# A nanobody against a bacterial DUF86 protein, swap by swap

Our target is a DUF86 domain-containing protein from bacteria.

Here is its sequence: MAEHHLTLLLEMLGLLERYRRTISRADMDTDREAWLKVKAALEVSAQCAIDLAMELVARRRLGSPQTYRETFGMLARAGILEAGLARELEGWAGLRNVLVHLYTTLDLDRVHAALGETAALRSFHALAARELLHHRP

And here is the starting nanobody, numbered sequentially along the chain: QVQLVESGGGLVQPGGSLRLSCAASRSISDVIYAGWYRQAPGKERESVASHYIPDFTYYADSVKGRFTISRDNAKNTVYLQMNSLKPEDTAVYYCTTFSGATSRFSWGQGTQVTVSS

Computed backbone of the complex, before any changes:
């Protein structure tokens, strides 16, 4: 389970970088396929981070979070995440909540900008891989 | 299939330097993630350094400030520059890559680094 989410997050990080380079902000207004690509990649990225955080909470026996945001806060209080990284990841959980509502008008400026704001996801992948998987032959 | 071959290991005195190379048999332009792991006798394999596209790097605390990962797409090679080497850096070092095109990891066979007087 952890290995699957770690692998999928890597795939998504590759797509986010590709879309950052190839899909303009203007494309999001006029090209439904481009919009769907960006939305889906961001949503799956955030969900992978949430699922990995829940695995870390369970592995460390930190309790039962009530919300996705709470999961990152629990890891910060336990000293597993630095407070700044946890705050950024809570922002990704917030973005995920916005993205899953199909009939909600999205702030496309913020959505497109998220393609370039992935440092927290990369930092978290490195941490989660270290904590959940140590052995790759 | 991508083959990875590590080189540059050997015996070095404490405080010395080595540069490890990981040569890929095909282009690495589609590689999203490259990493170096190490395994000392009787110990578990551990992550040493990681590079994520476009420019994020991660280092284990034990090597921060001493080791630098880099990659050269033109040469299809991933590097690990290892400075200020210590006896506890003695291990077999393995290179790995993750391809965005195939969604697969590749691993090298490893190169021995020995740090001793």
């Amino acid at each position: 389970m952890a290995e699957h989410h770690l692998t999928l997050l890597l795939e998504m990080l590759g797509l986010l970088e590709r879309y950052r380079r190839t899909i303009s902000r203007a494309d999001m207004d006029t090209d439904r396929e481009a919009w769907l690509k960006v939305k889906a990649a961001l949503e799956v990225s955030a969900q992978c981070a949430i699922d990995l955080a829940m695995e870390l909470v369970a592995r460390r026996r930190l309790g039962s979070p009530q919300t996705y945001r709470e999961t990152f806060g629990m890891l910060a209080r336990a000293g597993i995440l630095e407070a700044g990284l946890a705050r950024e990841l809570e922002g990704w959980a917030g973005l995920r909540n916005v993205l899953v509502h199909l009939y909600t008008t999205l702030d496309l400026d913020r959505v497109h900008a998220a393609l370039g704001e992935t440092a927290a996801l990369r930092s978290f992948h490195a941490l989660a891989a270290r904590e959940l998987l140590h052995h790759r032959p | 299939q991508v083959q990875l071959v590590e080189s540059g290991g050997g015996l070095v005195q404490p405080g010395g330097s080595l540069r490890l190379s990981c040569a890929a048999s095909r282009s690495i332009s589609d590689v999203i993630y490259a990493g170096w792991y190490r395994q000392a006798p009787g110990k578990e394999r551990e992550s040493v350094a990681s590079h994520y596209i476009p420019d994020f790097t991660y280092y284990a605390d034990s090597v921060k400030g001493r080791f630098t990962i880099s990659r050269d797409n033109a040469k299809n090679t991933v590097y690990l520059q290892m400075n200020s080497l210590k006896p506890e850096d003695t291990a077999v070092y393995y290179c790995t890559t993750f391809s965005g095109a195939t969604s697969r990891f590749s691993w090298g066979q490893g190169t021995q680094v020995t740090v001793s007087s």

Every structure and every binding outcome we discuss is a computer prediction, and none has been measured.

## 1. I32V

Introducing I32V is predicted to raise binding to the target. Position 32 sits in the binder's CDR1, where isoleucine rests against the target's G14. Valine keeps that contact with one carbon fewer. Perhaps the shorter side chain fits more comfortably against the helix, but the contacts alone don't explain the gain. We carry V32 forward in the running best.

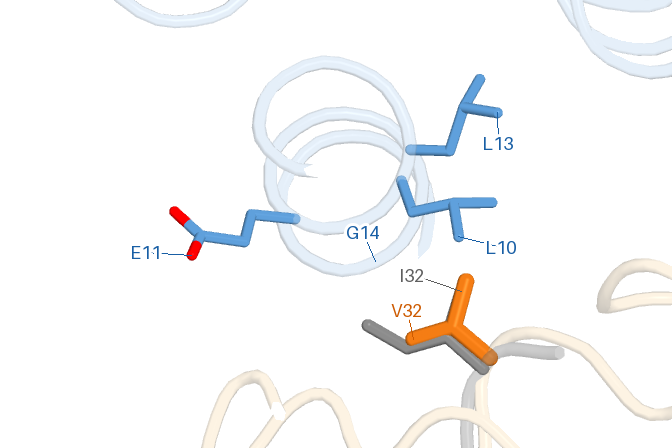
I32V beside target L10, E11, L13 and G14, with the old side chain in gray, the new one in orange and target residues in blue. Throughout, dashed lines are the polar contacts of just the one model drawn; the text follows the consensus of the predictions, so the two can differ.

## 2. F56R

It seems that F56R, placed in the running best, is very unfavorable to predicted binding. This CDR2 phenylalanine lies against the target's R122 and S123, and with arginine the model cannot place the binder reliably. We have traded a nonpolar ring for a positive charge beside a target arginine, which is plausibly a poor match. F56 stays.

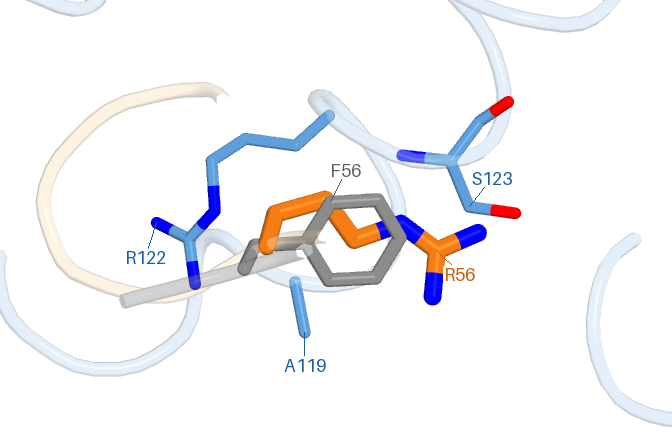
F56R, laid onto the earlier design's pose, near target A119, R122 and S123.

## 3. V32G+Y52W

Under the V32G+Y52W variant, we expect interaction with the target to be strongly disfavored. Binder V32 covers the target's G14. Binder Y52, in CDR2, nestles among target L10, R122, H125 and A126, hydrogen bonding to H125 and to the backbone of A126.

With both changed, no dependable arrangement emerges. Glycine removes a side chain, while tryptophan adds bulk and drops the hydroxyl. This variant can't tell us how to divide the blame, and we keep neither swap.

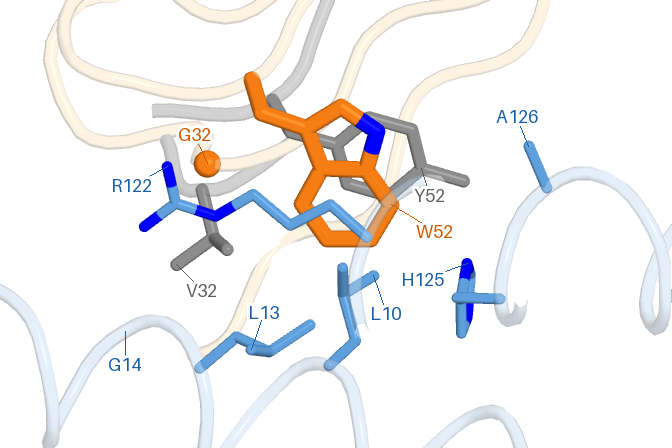
V32G+Y52W among target L10, L13, G14, R122, H125 and A126.

## 4. Y58L

Y58L raises a flag for a predicted loss of affinity. In CDR2, the tyrosine leans on the target's A126 and hydrogen bonds to its R130. Leucine only grazes R122, S123 and A126, and has no polar group to offer R130. That suggests this position benefits from a partner for the arginine. The running best is unchanged.

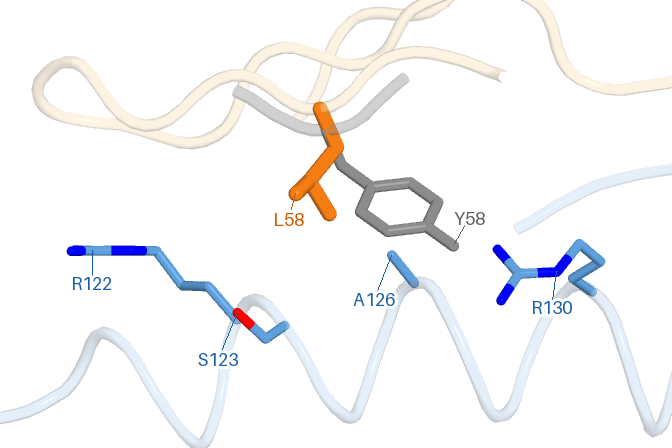
Y58L near target R122, S123, A126 and R130.

## 5. F56Y

Introducing F56Y is expected to lower binding. We add only a hydroxyl, yet the ring's contacts shift from target R122 and S123 to A119 and R122. No new hydrogen bond appears in return. As with arginine, the likely reading is that this spot prefers a plain nonpolar ring, so we keep phenylalanine.

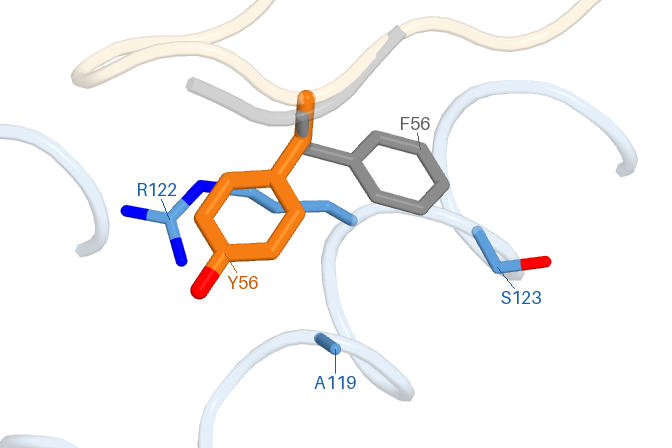
F56Y alongside target A119, R122 and S123.

## 6. G100F

In the running best, G100F seems inconsequential for predicted binding. The glycine, in CDR3, has no steady contact with the target, whereas phenylalanine reaches E11, G14, L15 and R18. Elsewhere, binder V32 picks up target L10, but binder S103 stops resting against target E11.

So why no gain? The cost of accommodating the ring may offset its new contacts, though we can't tell from the contacts themselves. We stay with glycine.

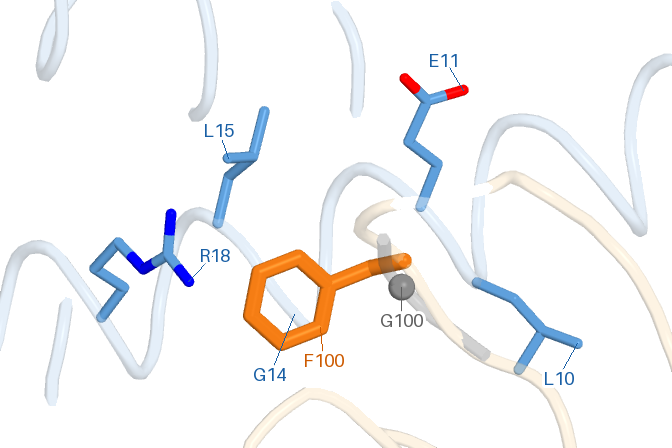
G100F with target L10, E11, G14, L15 and R18.

## 7. P54F

With P54F, the modelled interaction is heavily disfavored. This CDR2 proline sits against the target's E17, and the phenylalanine variant finds no convincing way to dock. Proline restricts the backbone, so it may hold the loop in a useful shape. The larger ring may also simply lack room. We leave P54 in place.

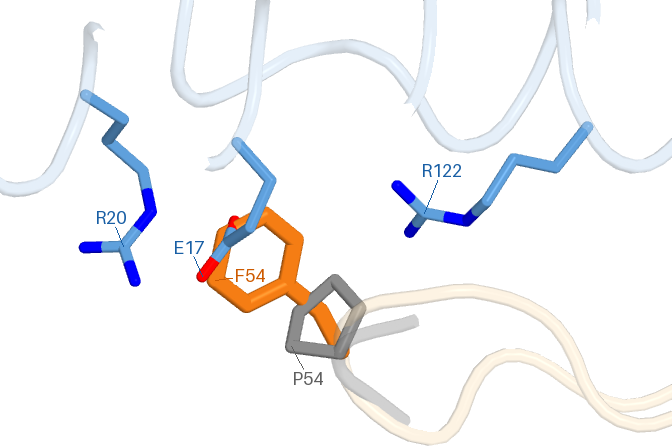
P54F, laid onto the earlier design's pose, near target E17, R20 and R122.

## 8. Y52A

The flag on Y52A is a large predicted drop in affinity. Alanine removes the ring that lies among target L10, R122, H125 and A126, along with the hydroxyl available for hydrogen bonding. The model no longer settles on a complex. We can infer that this tyrosine is an anchor, and we keep it.

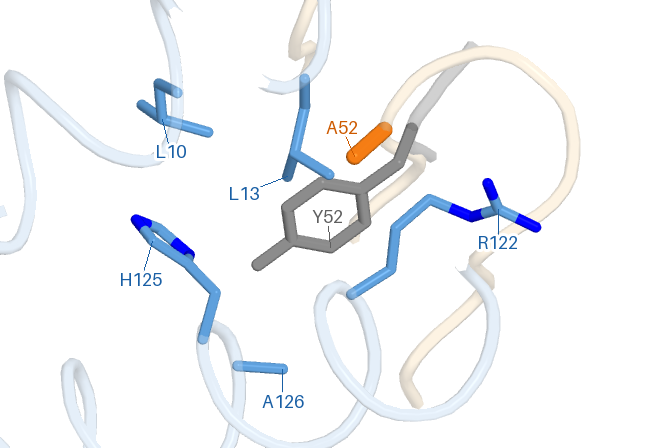
Y52A, laid onto the earlier design's pose, among target L10, L13, R122, H125 and A126.

## 9. F98Y

Introducing F98Y is predicted to lower binding sharply. F98, in CDR3, presses against the target's T7, L10 and E11. One added hydroxyl is enough to leave the binder's placement uncertain. The fit may be too snug for it, or it may be buried without a partner. The swap is dropped.

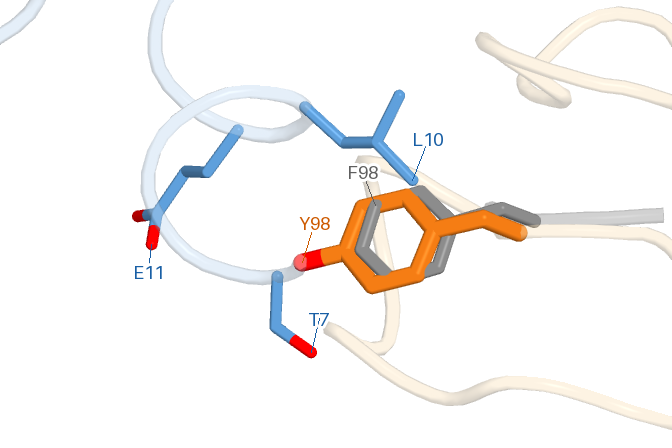
F98Y against target T7, L10 and E11.

## 10. Y52L

Y52L appears unfavorable to computed binding. Here the binder docks differently, and the leucine touches target A40 and A41, with none of the tyrosine's contacts around H125 and A126.

The drop is smaller than with alanine, but it describes a different complex, so we shouldn't take leucine as a partial substitute. Hydrophobic character alone apparently cannot hold the original arrangement. Y52 remains.

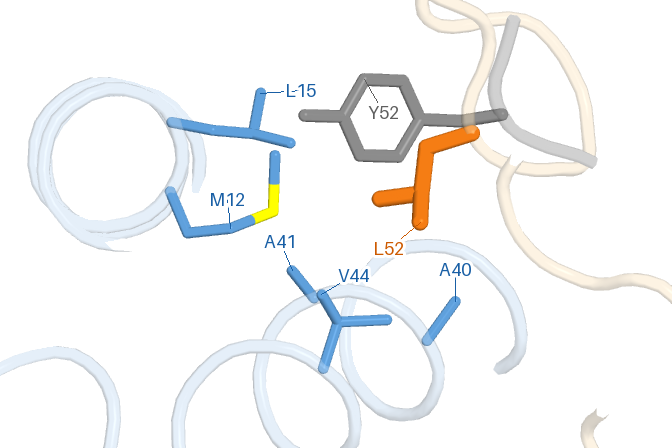
Y52L, with the old binder laid onto the new pose, near target M12, L15, A40, A41 and V44.

## 11. Y52W

Under Y52W alone, interaction is predicted to be strongly disfavored. Tryptophan is aromatic, but it is larger and presumably cannot reproduce the tyrosine's hydrogen bonds to target H125 and A126. The model offers no trustworthy placement, and we discard the swap.

Think back to V32G+Y52W. The tryptophan is enough to account for that result, which leaves the effect of V32G unknown.

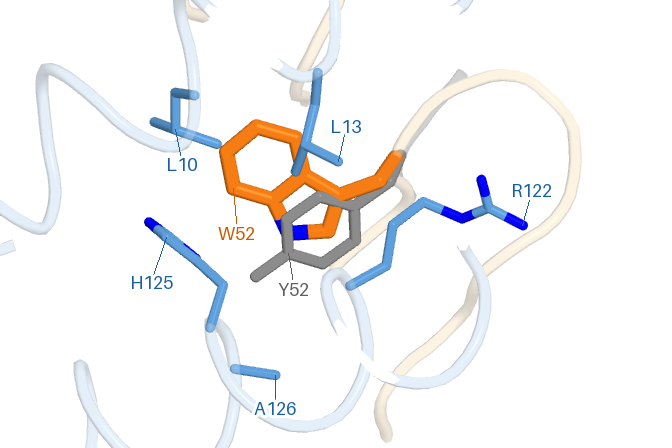
Y52W, laid onto the earlier design's pose, among target L10, L13, R122, H125 and A126.

## 12. Y33W+S103Y

For Y33W+S103Y, the flag is a predicted gain in affinity. In CDR1, tryptophan keeps the tyrosine's contact with target L10. In CDR3, the new tyrosine lies against target E11, as serine did, but without serine's hydrogen bond to it.

Larger rings may cover these residues well enough to outweigh that lost bond. Because the swaps arrive together, we can't credit either individually. Both enter the running best.

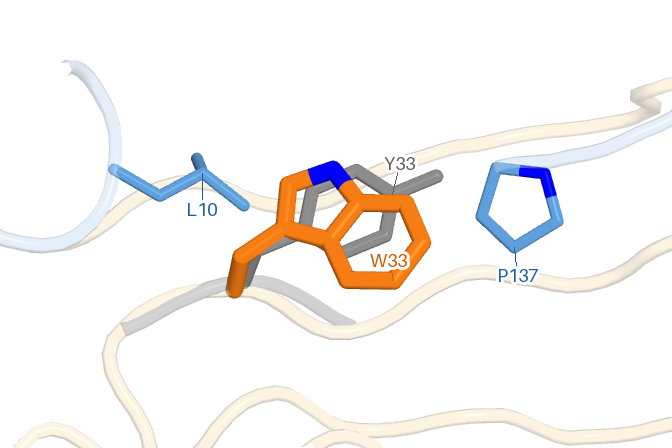
Y33W beside target L10 and P137.

## 13. Y52F

Introducing Y52F is expected to lower binding substantially. This is a clean comparison, because the ring stays and only the hydroxyl goes. Even so, the binder loses its well-defined position on the target.

That points to the hydrogen bonds with target H125 and the A126 backbone as central to this site. It also fits alanine, leucine and tryptophan, which all lack that hydroxyl. We keep the tyrosine.

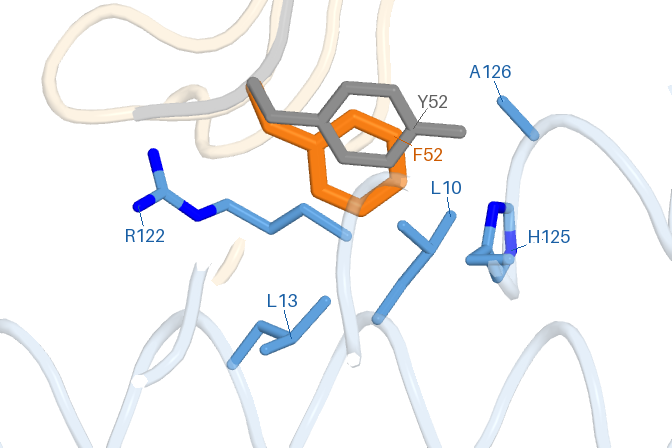
Y52F, laid onto the earlier design's pose, among target L10, L13, R122, H125 and A126.

## 14. G100L

It seems that G100L, placed in the running best, is favorable to predicted binding. The glycine by now just brushes target R18, while leucine settles against E11, G14 and L15. Elsewhere, binder D30 gains a salt bridge to target R18, and binder F105 reaches target T7.

Why would leucine help when phenylalanine did not? A smaller, more flexible hydrophobic side chain may suit this stretch of helix better. But W33 and Y103 have arrived in between, so the comparison is imperfect. We carry L100 forward.

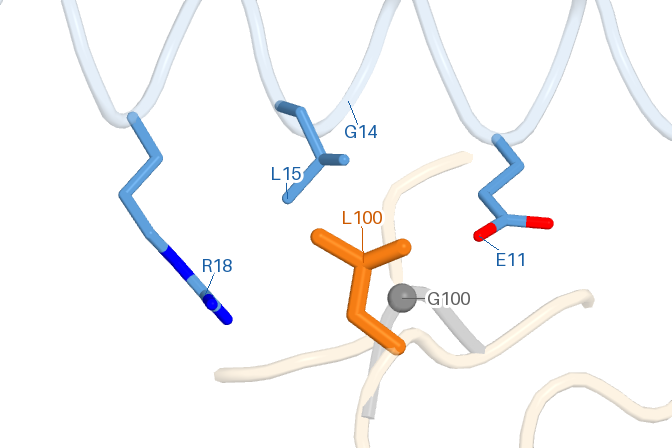
G100L against target E11, G14, L15 and R18.

## 15. F56Q

Under F56Q, the computed interaction is severely disfavored. Glutamine replaces the ring lying on target R122 and S123 with a flexible polar chain, and the predicted complex becomes unreliable. Since glutamine is neutral, charge repulsion can't be the whole story at this position. Arginine, tyrosine and glutamine together suggest a need for a flat, nonpolar face. F56 stays.

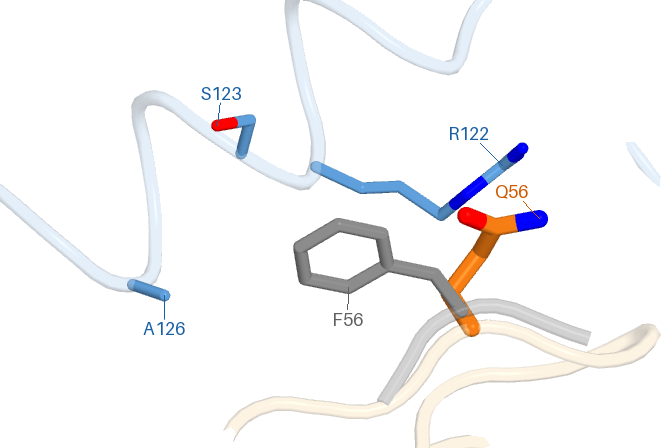
F56Q, laid onto the earlier design's pose, near target R122, S123 and A126.

## 16. Y58D

Y58D earns a flag for a predicted affinity gain. In the running best, the tyrosine still touches target A126 but no longer shows its hydrogen bond to R130. Aspartate keeps the A126 contact and forms a salt bridge with R130. In the framework, binder Y37 also gains contact with target H135.

Set beside leucine, this suggests that pairing with the arginine matters more here than hydrophobic bulk. We keep D58.

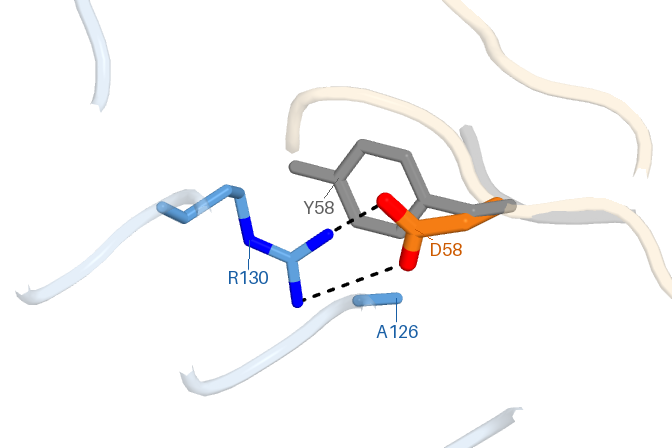
Y58D beside target A126 and R130.

## The overall best design

Our best design carries I32V, Y33W, Y58D, G100L and S103Y. Its predicted binding is far better than that of the starting nanobody, and the model is confident in its interface.

Here is its sequence: QVQLVESGGGLVQPGGSLRLSCAASRSISDVVWAGWYRQAPGKERESVASHYIPDFTDYADSVKGRFTISRDNAKNTVYLQMNSLKPEDTAVYYCTTFSLATYRFSWGQGTQVTVSS

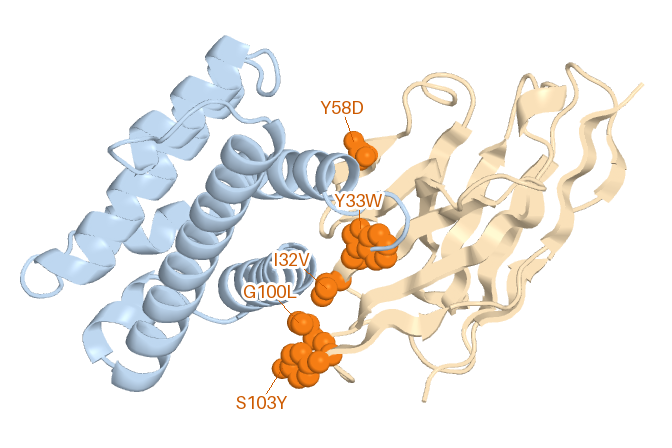
The whole final complex, with the target in pale blue, the binder in pale orange and the side chains that differ from the start as orange spheres.

## What this target wants from a binder

The predictions favor a CDR2 anchored by tyrosine at 52, with its ring among target L10, R122, H125 and A126 and its hydrogen bonds intact. Around it they favor proline at 54 against target E17, phenylalanine at 56 against R122 and S123, and aspartate at 58 to pair with R130.

Along the target helix from T7 to R18, they favor mostly hydrophobic cover from the binder: a compact valine at 32, phenylalanine at 98, leucine at 100, and W33 with Y103, supported only as a pair. Binder D30 adds a salt bridge to target R18, while framework Y37, E44, R45 and W107 meet the target's tail from H135 to P137. Those positions are never swapped, so their importance is untested.

What should we avoid? The predictions argue against replacing Y52, putting a bulky ring at 54, adding polarity at 56 or 98, and leaving the target's R130 facing a nonpolar side chain at 58.